# A helical minibinder against a DUF3168 domain-containing protein

The target was a DUF3168 domain-containing protein: MFEIKDNYLAAGDALTQLLEPLVMSQKLKKVYQANELSEVDERSQITPAAHVLYMGDMLADTAQGGNTSQIKQTWLVVLACRLSIHEGQAGELLVSLLNAIVGKFIAVDGQMLGPFVRVNSPIKPRFTKSHGYYPVAVSVQLRFKTS

The starting design was a 92-residue minibinder: DEDEEEEERREYRKLLRAKLREILKKLSRLQKRMMKRRLRARKNGADDKDDKSKDKEDQKLVAELVEQLIDLLILIIDVAEEERERRRRERR

Predicted complex (target, then binder):
């Protein structure tokens, strides 16, 4: 189980890294964390994109001895993409996103962070004339320990 | 006239960014509150019923702020795409 030391939000960075192959294969233009939304640049194409958002955490049912707390964090990943007559692409992007993160682990600072487990999203899909916004919620179990 | 319209668009983008910063500050405060609750529970073996109730309340508040963040995301994308389309027309 991954142990948080200095970065309480390390799972957001982990999700961003898990999604990076989709950027490198040009399925996504970019992956944004919440604090990067002010960096949206209207001079370039800004969708399709994934937005990684912290959704809080809960103390797990089992207390660990001494200096360790086990927590369950929930994260939201929102796929933003254009609607078009070829929108089988949105479905394919959503499947690619799910395959990239659900059930996955990633190495962070020499520890395996994960698995990310799909959970019910409290946020519903949203649509405009030109864009769809498809939220996916995942949870991950972590330990929080001070040195 | 066009200068006035462009100034209005710039002011609207500034407003969206200001609202974004407010939401992110509120989310940061909630995240810090949850983290402090974890530190307290670690030291004291705190009453798990109270902590779970407070976690549930804080998760509702986080969800409300994330709804607002997604509303803002939609507006930011709409404004950016509208500006991108306007610049394409001006080059033609």
């Amino acid at each position: 189980m991954f142990e948080i030391k200095d970065n309480y939000l390390a799972a957001g960075d982990a999700l961003t890294q898990l999604l990076e192959p989709l950027v490198m294969s040009q399925k996504l233009k970019k992956v944004y964390q919440a604090n990067e939304l002010s960096e949206v640049d209207e001079r370039s194409q800004i969708t399709p994109a994934a937005h990684v958002l912290y959704m809080g955490d809960m103390l797990a049912d089992t207390a660990q001895g001494g200096n360790t707390s086990q927590i369950k964090q929930t994260w939201l990943v929102v796929l933003a993409c254009r609607l078009s007559i070829h929108e089988g692409q949105a479905g394919e992007l959503l499947v690619s996103l799910l395959n990239a993160i659900v059930g996955k682990f990633i190495a962070v600072d020499g520890q395996m962070l994960g698995p990310f487990v799909r959970v019910n999203s409290p946020i519903k899909p949203r649509f405009t004339k030109s864009h769809g916004y498809y939220p996916v919620a995942v949870s991950v179990q972590l330990r929080f320990k001070t040195s | 006239d066009e200068d006035e319209e462009e100034e209005e668009r710039r002011e609207y983008r500034k407003l969206l960014r200001a609202k974004l910063r407010e939401i992110l500050k509120k989310l940061s405060r909630l995240q810090k509150r949850m983290m402090k609750r974890r530190l307290r529970a670690r030291k004291n073996g705190a009453d798990d019923k109270d902590d779970k109730s407070k976690d549930k309340e804080d998760q509702k508040l986080v969800a409300e702020l994330v709804e607002q963040l997604i509303d803002l995301l939609i507006l930011i994308i709409d404004v950016a795409e509208e500006e991108r389309e306007r610049r394409r027309r001006e080059r033609r």

The binder laid two helices across the target's strands and neighboring helical and loop segments. Helix 1 ran from target L37 and S38 past Y54 to F144. Helix 2 returned over target M58, M55 and I123 toward R126, Y133 and H131.

All structures were computed, as was every verdict on whether a mutation helped, hurt or preserved binding; nothing was measured. Each round applied mutations to the baseline, the best design so far. Below, residues belong to the binder unless labeled as the target's.

## The middle and ends of helix 2

Round 1 made R17W/L73K. R17 had grazed target S38 and V40, while L73 had rested against target H51 and Y133. In the computational screen, the pair was predicted to weaken binding greatly. W17 met target V40, but K73 made only glancing contacts. A charged amine probably substituted poorly for leucine against aromatic rings, although the tryptophan may have contributed.

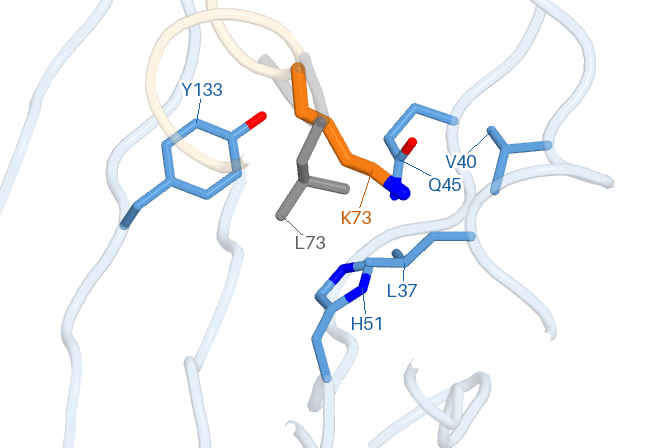
L73K is shown with the old side chain in gray, the new one in orange, and target L37, V40, Q45, H51 and Y133 in blue. Throughout, dashed lines are the polar contacts of just the one model drawn; a bond that most other predictions lack is treated as absent in the text.

Round 2 tried R42A/L69K. R42 had touched target N67 and T68, and L69 had sat against target L37 and L53. With these mutations, predicted binding came out far weaker than the baseline's, and the binder could not be placed reliably. Burying a charge between leucines was a likely cause, though neither mutation was tested alone.

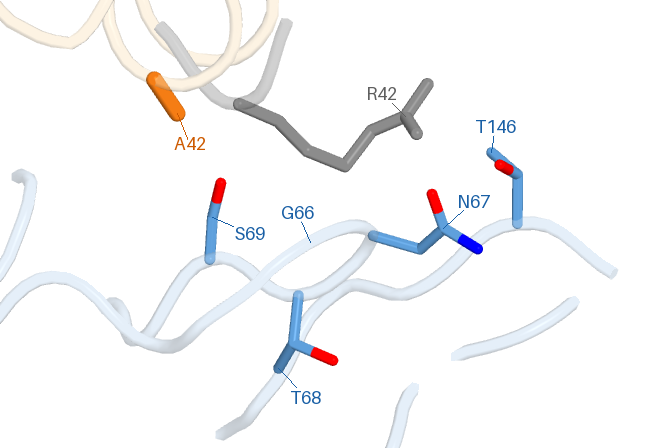
R42A is overlaid on the earlier design's pose, near target N67, T68 and T146.

Round 3 revisited the leucine beside target L37 and L53 with L69M/R87L. R87 had lain near the like charge of target R43. This pair tended to worsen modeled binding sharply. M69 kept both leucine contacts, L87 found no steady partner, and helix 1 lost some packing. Removing a repulsion was not enough, and the local contacts did not explain so large a loss.

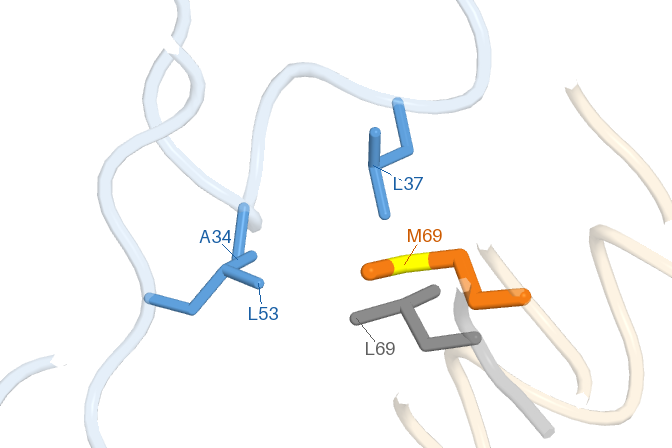
L69M is shown with target A34, L37 and L53.

Round 4 introduced E67F/R87Q. E67 had touched target I123 and formed a salt bridge with target R126, while R87 had neighbored target R43. Should the binder carry both, its affinity was expected to fall steeply. No dependable bound arrangement emerged. Phenylalanine could not supply the negative charge that paired with the arginine, which plausibly mattered.

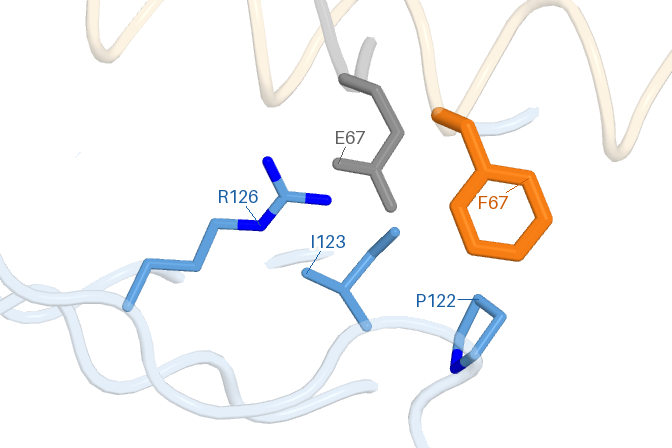
E67F is shown with target P122, I123 and R126.

Round 5 made D48G/A80G. D48, in the connecting loop, had skimmed target L59 and D61, and A80 had contacted target E42. Modeling suggested that the binder lost affinity. Neither glycine held a steady contact. Glycine also makes a backbone more flexible, so G80 may have loosened its helix.

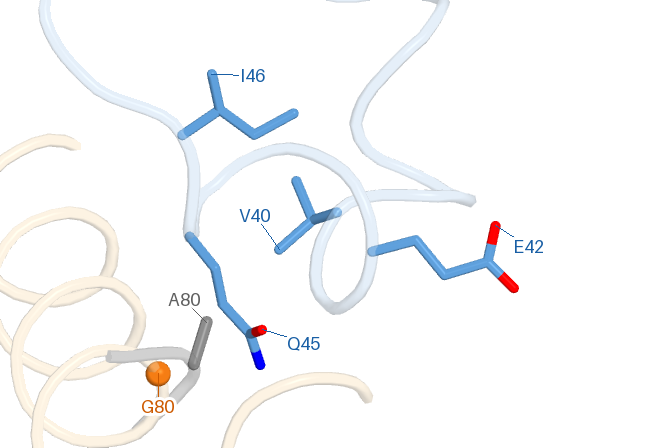
A80G is shown with target V40, E42, Q45 and I46.

## The surface around target L37 and L53

Round 6 tried L20A/D78T. L20 had leaned on target L37 and S38, and D78 had just reached target T128. The screen predicted much weaker binding. Both new residues kept those partners, but I77 lost target I46 and T47. Alanine may have covered the hydrophobic patch too thinly, even while remaining in contact.

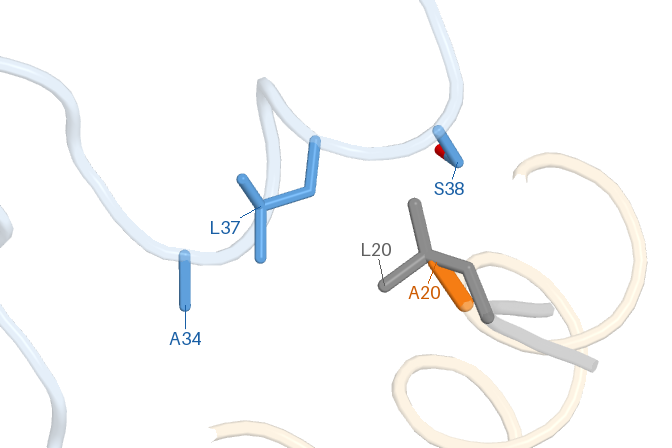
L20A is shown with target A34, L37 and S38.

Round 7 introduced A63Q/L73W. A63 had brushed target M55 and I123, and L73 had lain against target H51 and Y133. With this pair, computed binding came out far below the baseline's. Q63 reached target M55 and P122, and W73 added target L37. However, L69 lost target L53 and I76 lost target V40, suggesting that the bulky indole disturbed its neighbors' packing.

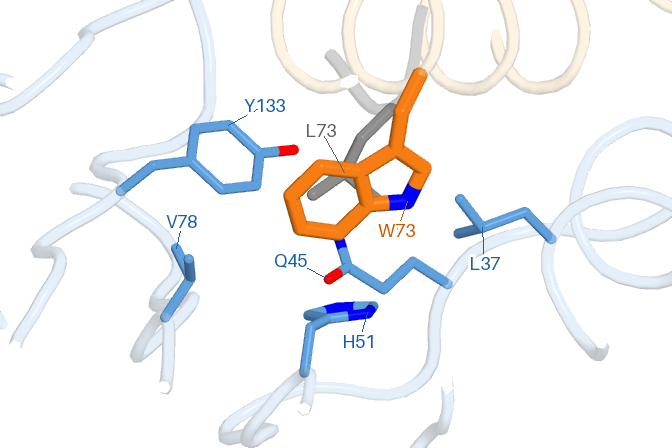
L73W is shown with target L37, H51, V78 and Y133.

Round 8 made L20M/A41Q, changing the leucine on target L37 and S38 and an alanine with no steady partner. The pair tended to leave predicted binding alone and was not kept. M20 preserved the leucine's contacts, and Q41 reached target L59. Unlike alanine, methionine probably supplied enough nonpolar bulk at position 20.

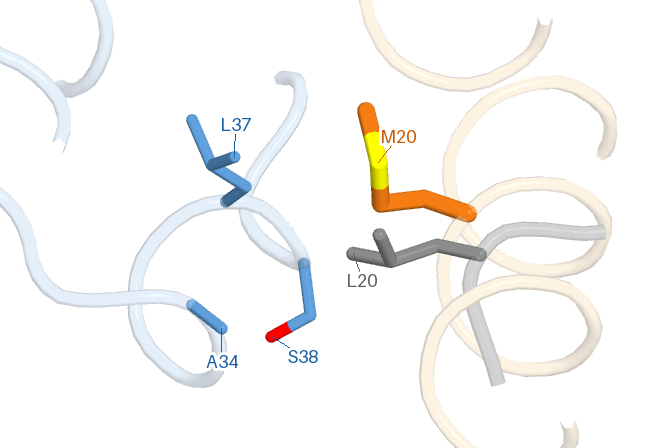
L20M is shown with target A34, L37 and S38.

Round 9 tried R17H/I70K. R17 had lightly touched target S38 and V40, and I70 had rested on target I123. Affinity was expected to drop sharply should the binder carry both. The model gave no trustworthy placement. Lysine among nonpolar target side chains seemed the likelier problem, since burying its charge would cost favorable contact with water.

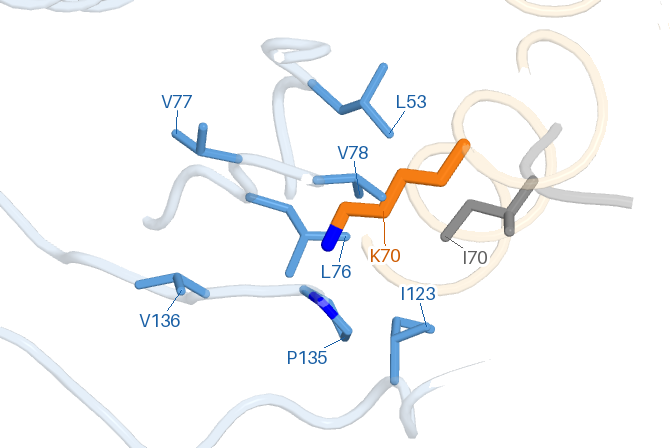
I70K is overlaid on the earlier design's pose, near target L53, L76, V78 and I123.

## The strand around target D57 and its flanks

Round 10 introduced M34F/R38A. M34 had lain over target G56 and D57. R38 had formed a salt bridge with target D57, hydrogen-bonded to its backbone, and touched target L59, I71 and F144. Modeling suggested that the binder gained affinity, and this design became the baseline.

F34 kept the methionine's contacts and added target Y54. A38 still touched target F144, and its backbone hydrogen-bonded to target S69, while Q59 now bonded to the backbone of target D57. Aromatic packing and a closer fit may together have outweighed the lost salt bridge.

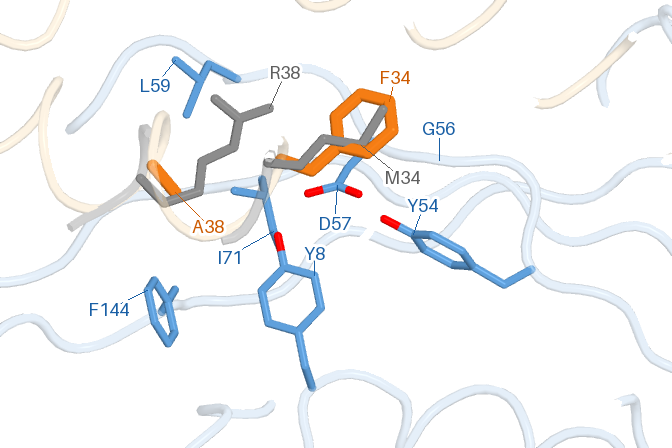
M34F and R38A are shown with target Y54, G56, D57, L59, I71 and F144.

Round 11 made Q59H/I70L. Q59 had held that backbone bond to target D57, while I70 had only skirted target L76, V78, I123 and R126. In the screen, the pair was predicted to weaken binding. H59 retained the bond and L70 settled against target R126, so the contacts offered no clear explanation.

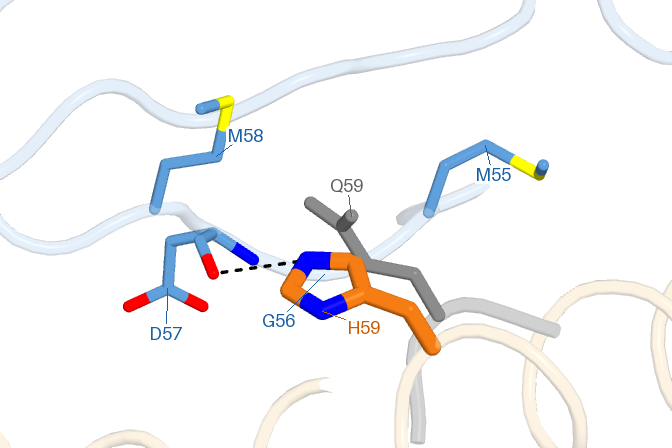
Q59H is shown with target M55, G56, D57 and M58.

Round 12 tried R21A/A38I. R21 had lacked a steady partner, whereas A38 had engaged target S69 and F144. With both changes, predicted binding came out much weaker than the baseline's. A21 remained unengaged, and I38 exchanged the alanine's contacts for target L59 and I71. Like arginine, isoleucine may have been too large to let the backbone approach target S69.

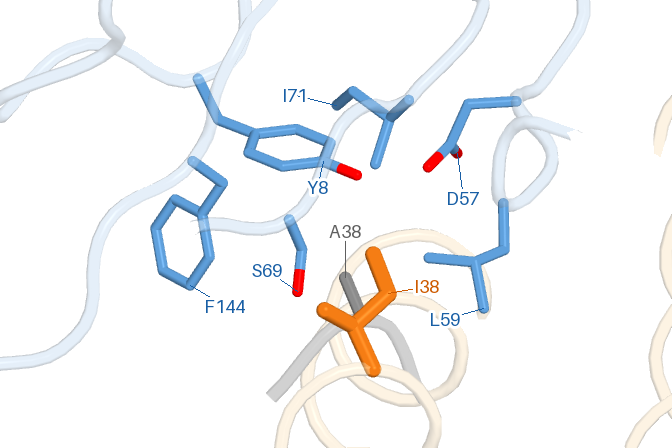
A38I is shown with target L59, S69, I71 and F144.

Round 13 introduced R17Y/V66A. R17 had hydrogen-bonded to the backbone of target S38, and V66 had touched target M55 and I123. This pair tended to leave modeled binding about the same, and the baseline stayed. Y17 lay along target V40, D41 and E42, bonding to the last one's backbone, while A66 kept only target M55. Gains and losses may have canceled.

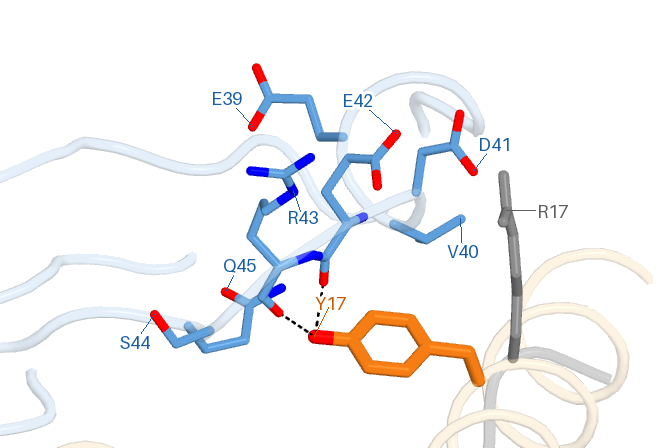
R17Y is shown with target V40, D41 and E42.

Round 14 made D55Q/A63H. D55 had touched target M58 and bonded to the backbone of target L59, and A63 had grazed target M55 and I123. Should the binder carry these, its affinity was expected to hold roughly steady, and neither was retained. Q55 kept target M58 but lost the bond, perhaps offset by H63 meeting target M55 and P122.

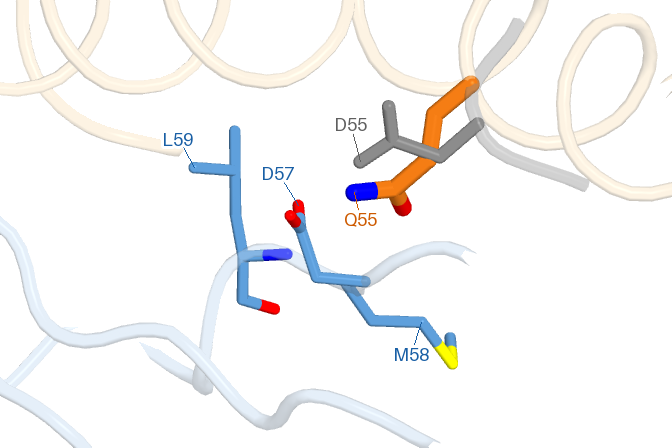
D55Q is shown with target D57, M58 and L59.

## The edges near target T68 and R126

Round 15 tried R42A/I77Q. R42 had contacted target N67 and T146, and I77 had rested against target T47, H131 and Y133. Modeling suggested a gain in affinity, and both mutations joined the baseline.

A42 touched target T68. Q77 kept target H131 and hydrogen-bonded to the backbone of target Q45, so an amide apparently suited this polar edge. Credit could not be divided, but R42A had also appeared in round 2, which made L69K the likelier cause of that loss.

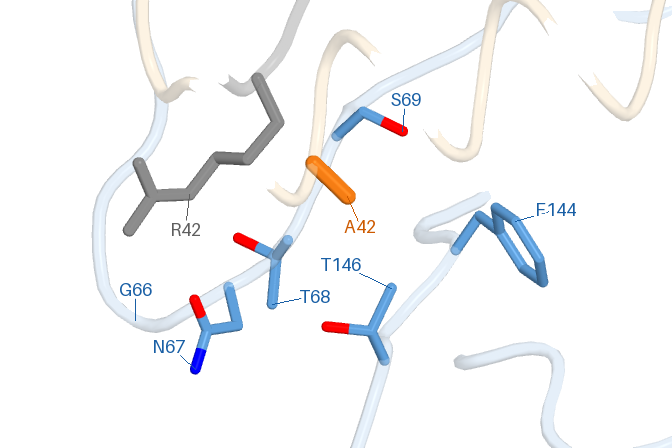
R42A is shown with target N67, T68, F144 and T146.

Round 16 introduced G45V/E67D. G45 had brushed target A63, and E67 had engaged target I123 and R126. The screen predicted essentially unchanged binding, so the baseline stood. V45 had no steady contact. D67 lost target I123 but kept the salt bridge to target R126, and R13 gained one with target E42. Set beside E67F, this suggested that charge mattered more than length at position 67.

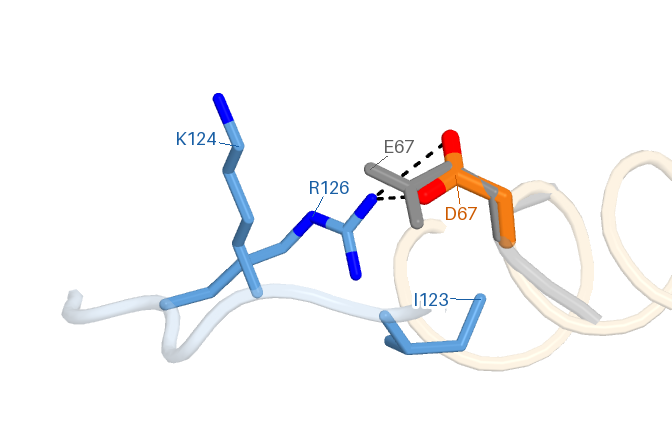
E67D is shown with target I123, K124 and R126.

Round 17 made L20I/I74V. L20 had touched target L37, and I74 had lain against target R126, T128 and Y133. With this pair, computed binding came out about equal to the baseline's, and it was not adopted. Both replacements kept their partners, probably because they remained branched and hydrophobic, although contacts shifted elsewhere.

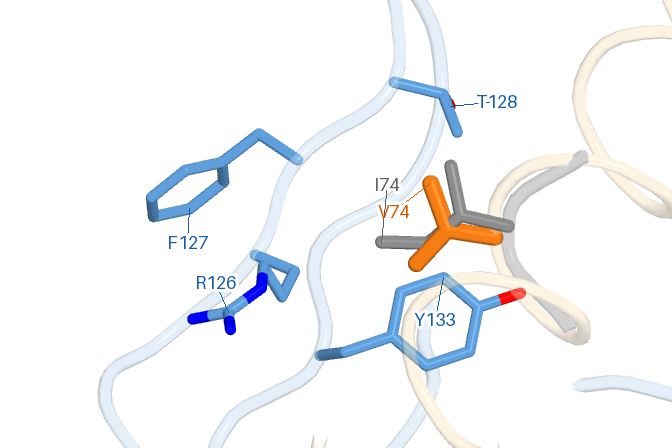
I74V is shown with target R126, F127, T128 and Y133.

## The whole interface

The best design carried M34F/R38A/R42A/I77Q and was predicted to bind far better than the start: DEDEEEEERREYRKLLRAKLREILKKLSRLQKRFMKRALRAAKNGADDKDDKSKDKEDQKLVAELVEQLIDLLILIQDVAEEERERRRRERR

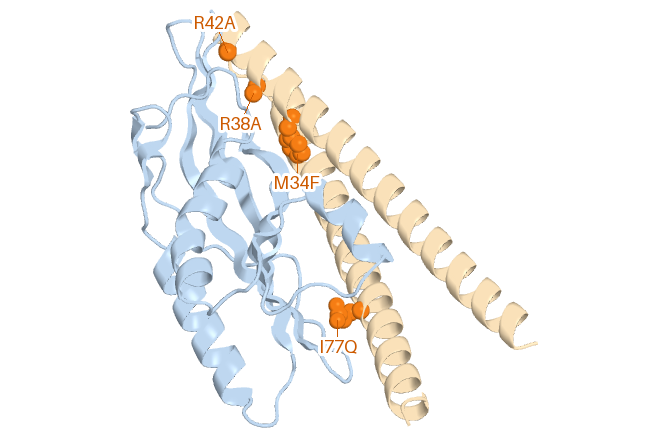
The final complex is shown with the target in pale blue, the binder in pale orange, and side chains that differ from the start as orange spheres.

The predictions favored a hydrophobic center, with L20, L24 and L69 around target L37, V62 and V66 on target M55, and I74 against target Y133. Position 20 accepted leucine, methionine or isoleucine, whereas no variant replacing L69, I70 or L73 matched its baseline. On helix 1, they favored an aromatic residue at 34 beside target Y54, together with small residues at 38 and 42. Around this center, they favored an acid at 67, which paired with target R126 as D71 did, and glutamines at 59 and 77 that bonded to the target's backbone.

Because mutations came in pairs, these preferences remained inferences. Within that limit, the predictions argued against lysine at 69, 70 or 73, tryptophan at 73, phenylalanine at 67, a bulky residue at 38, alanine at 20 and glycine at 80.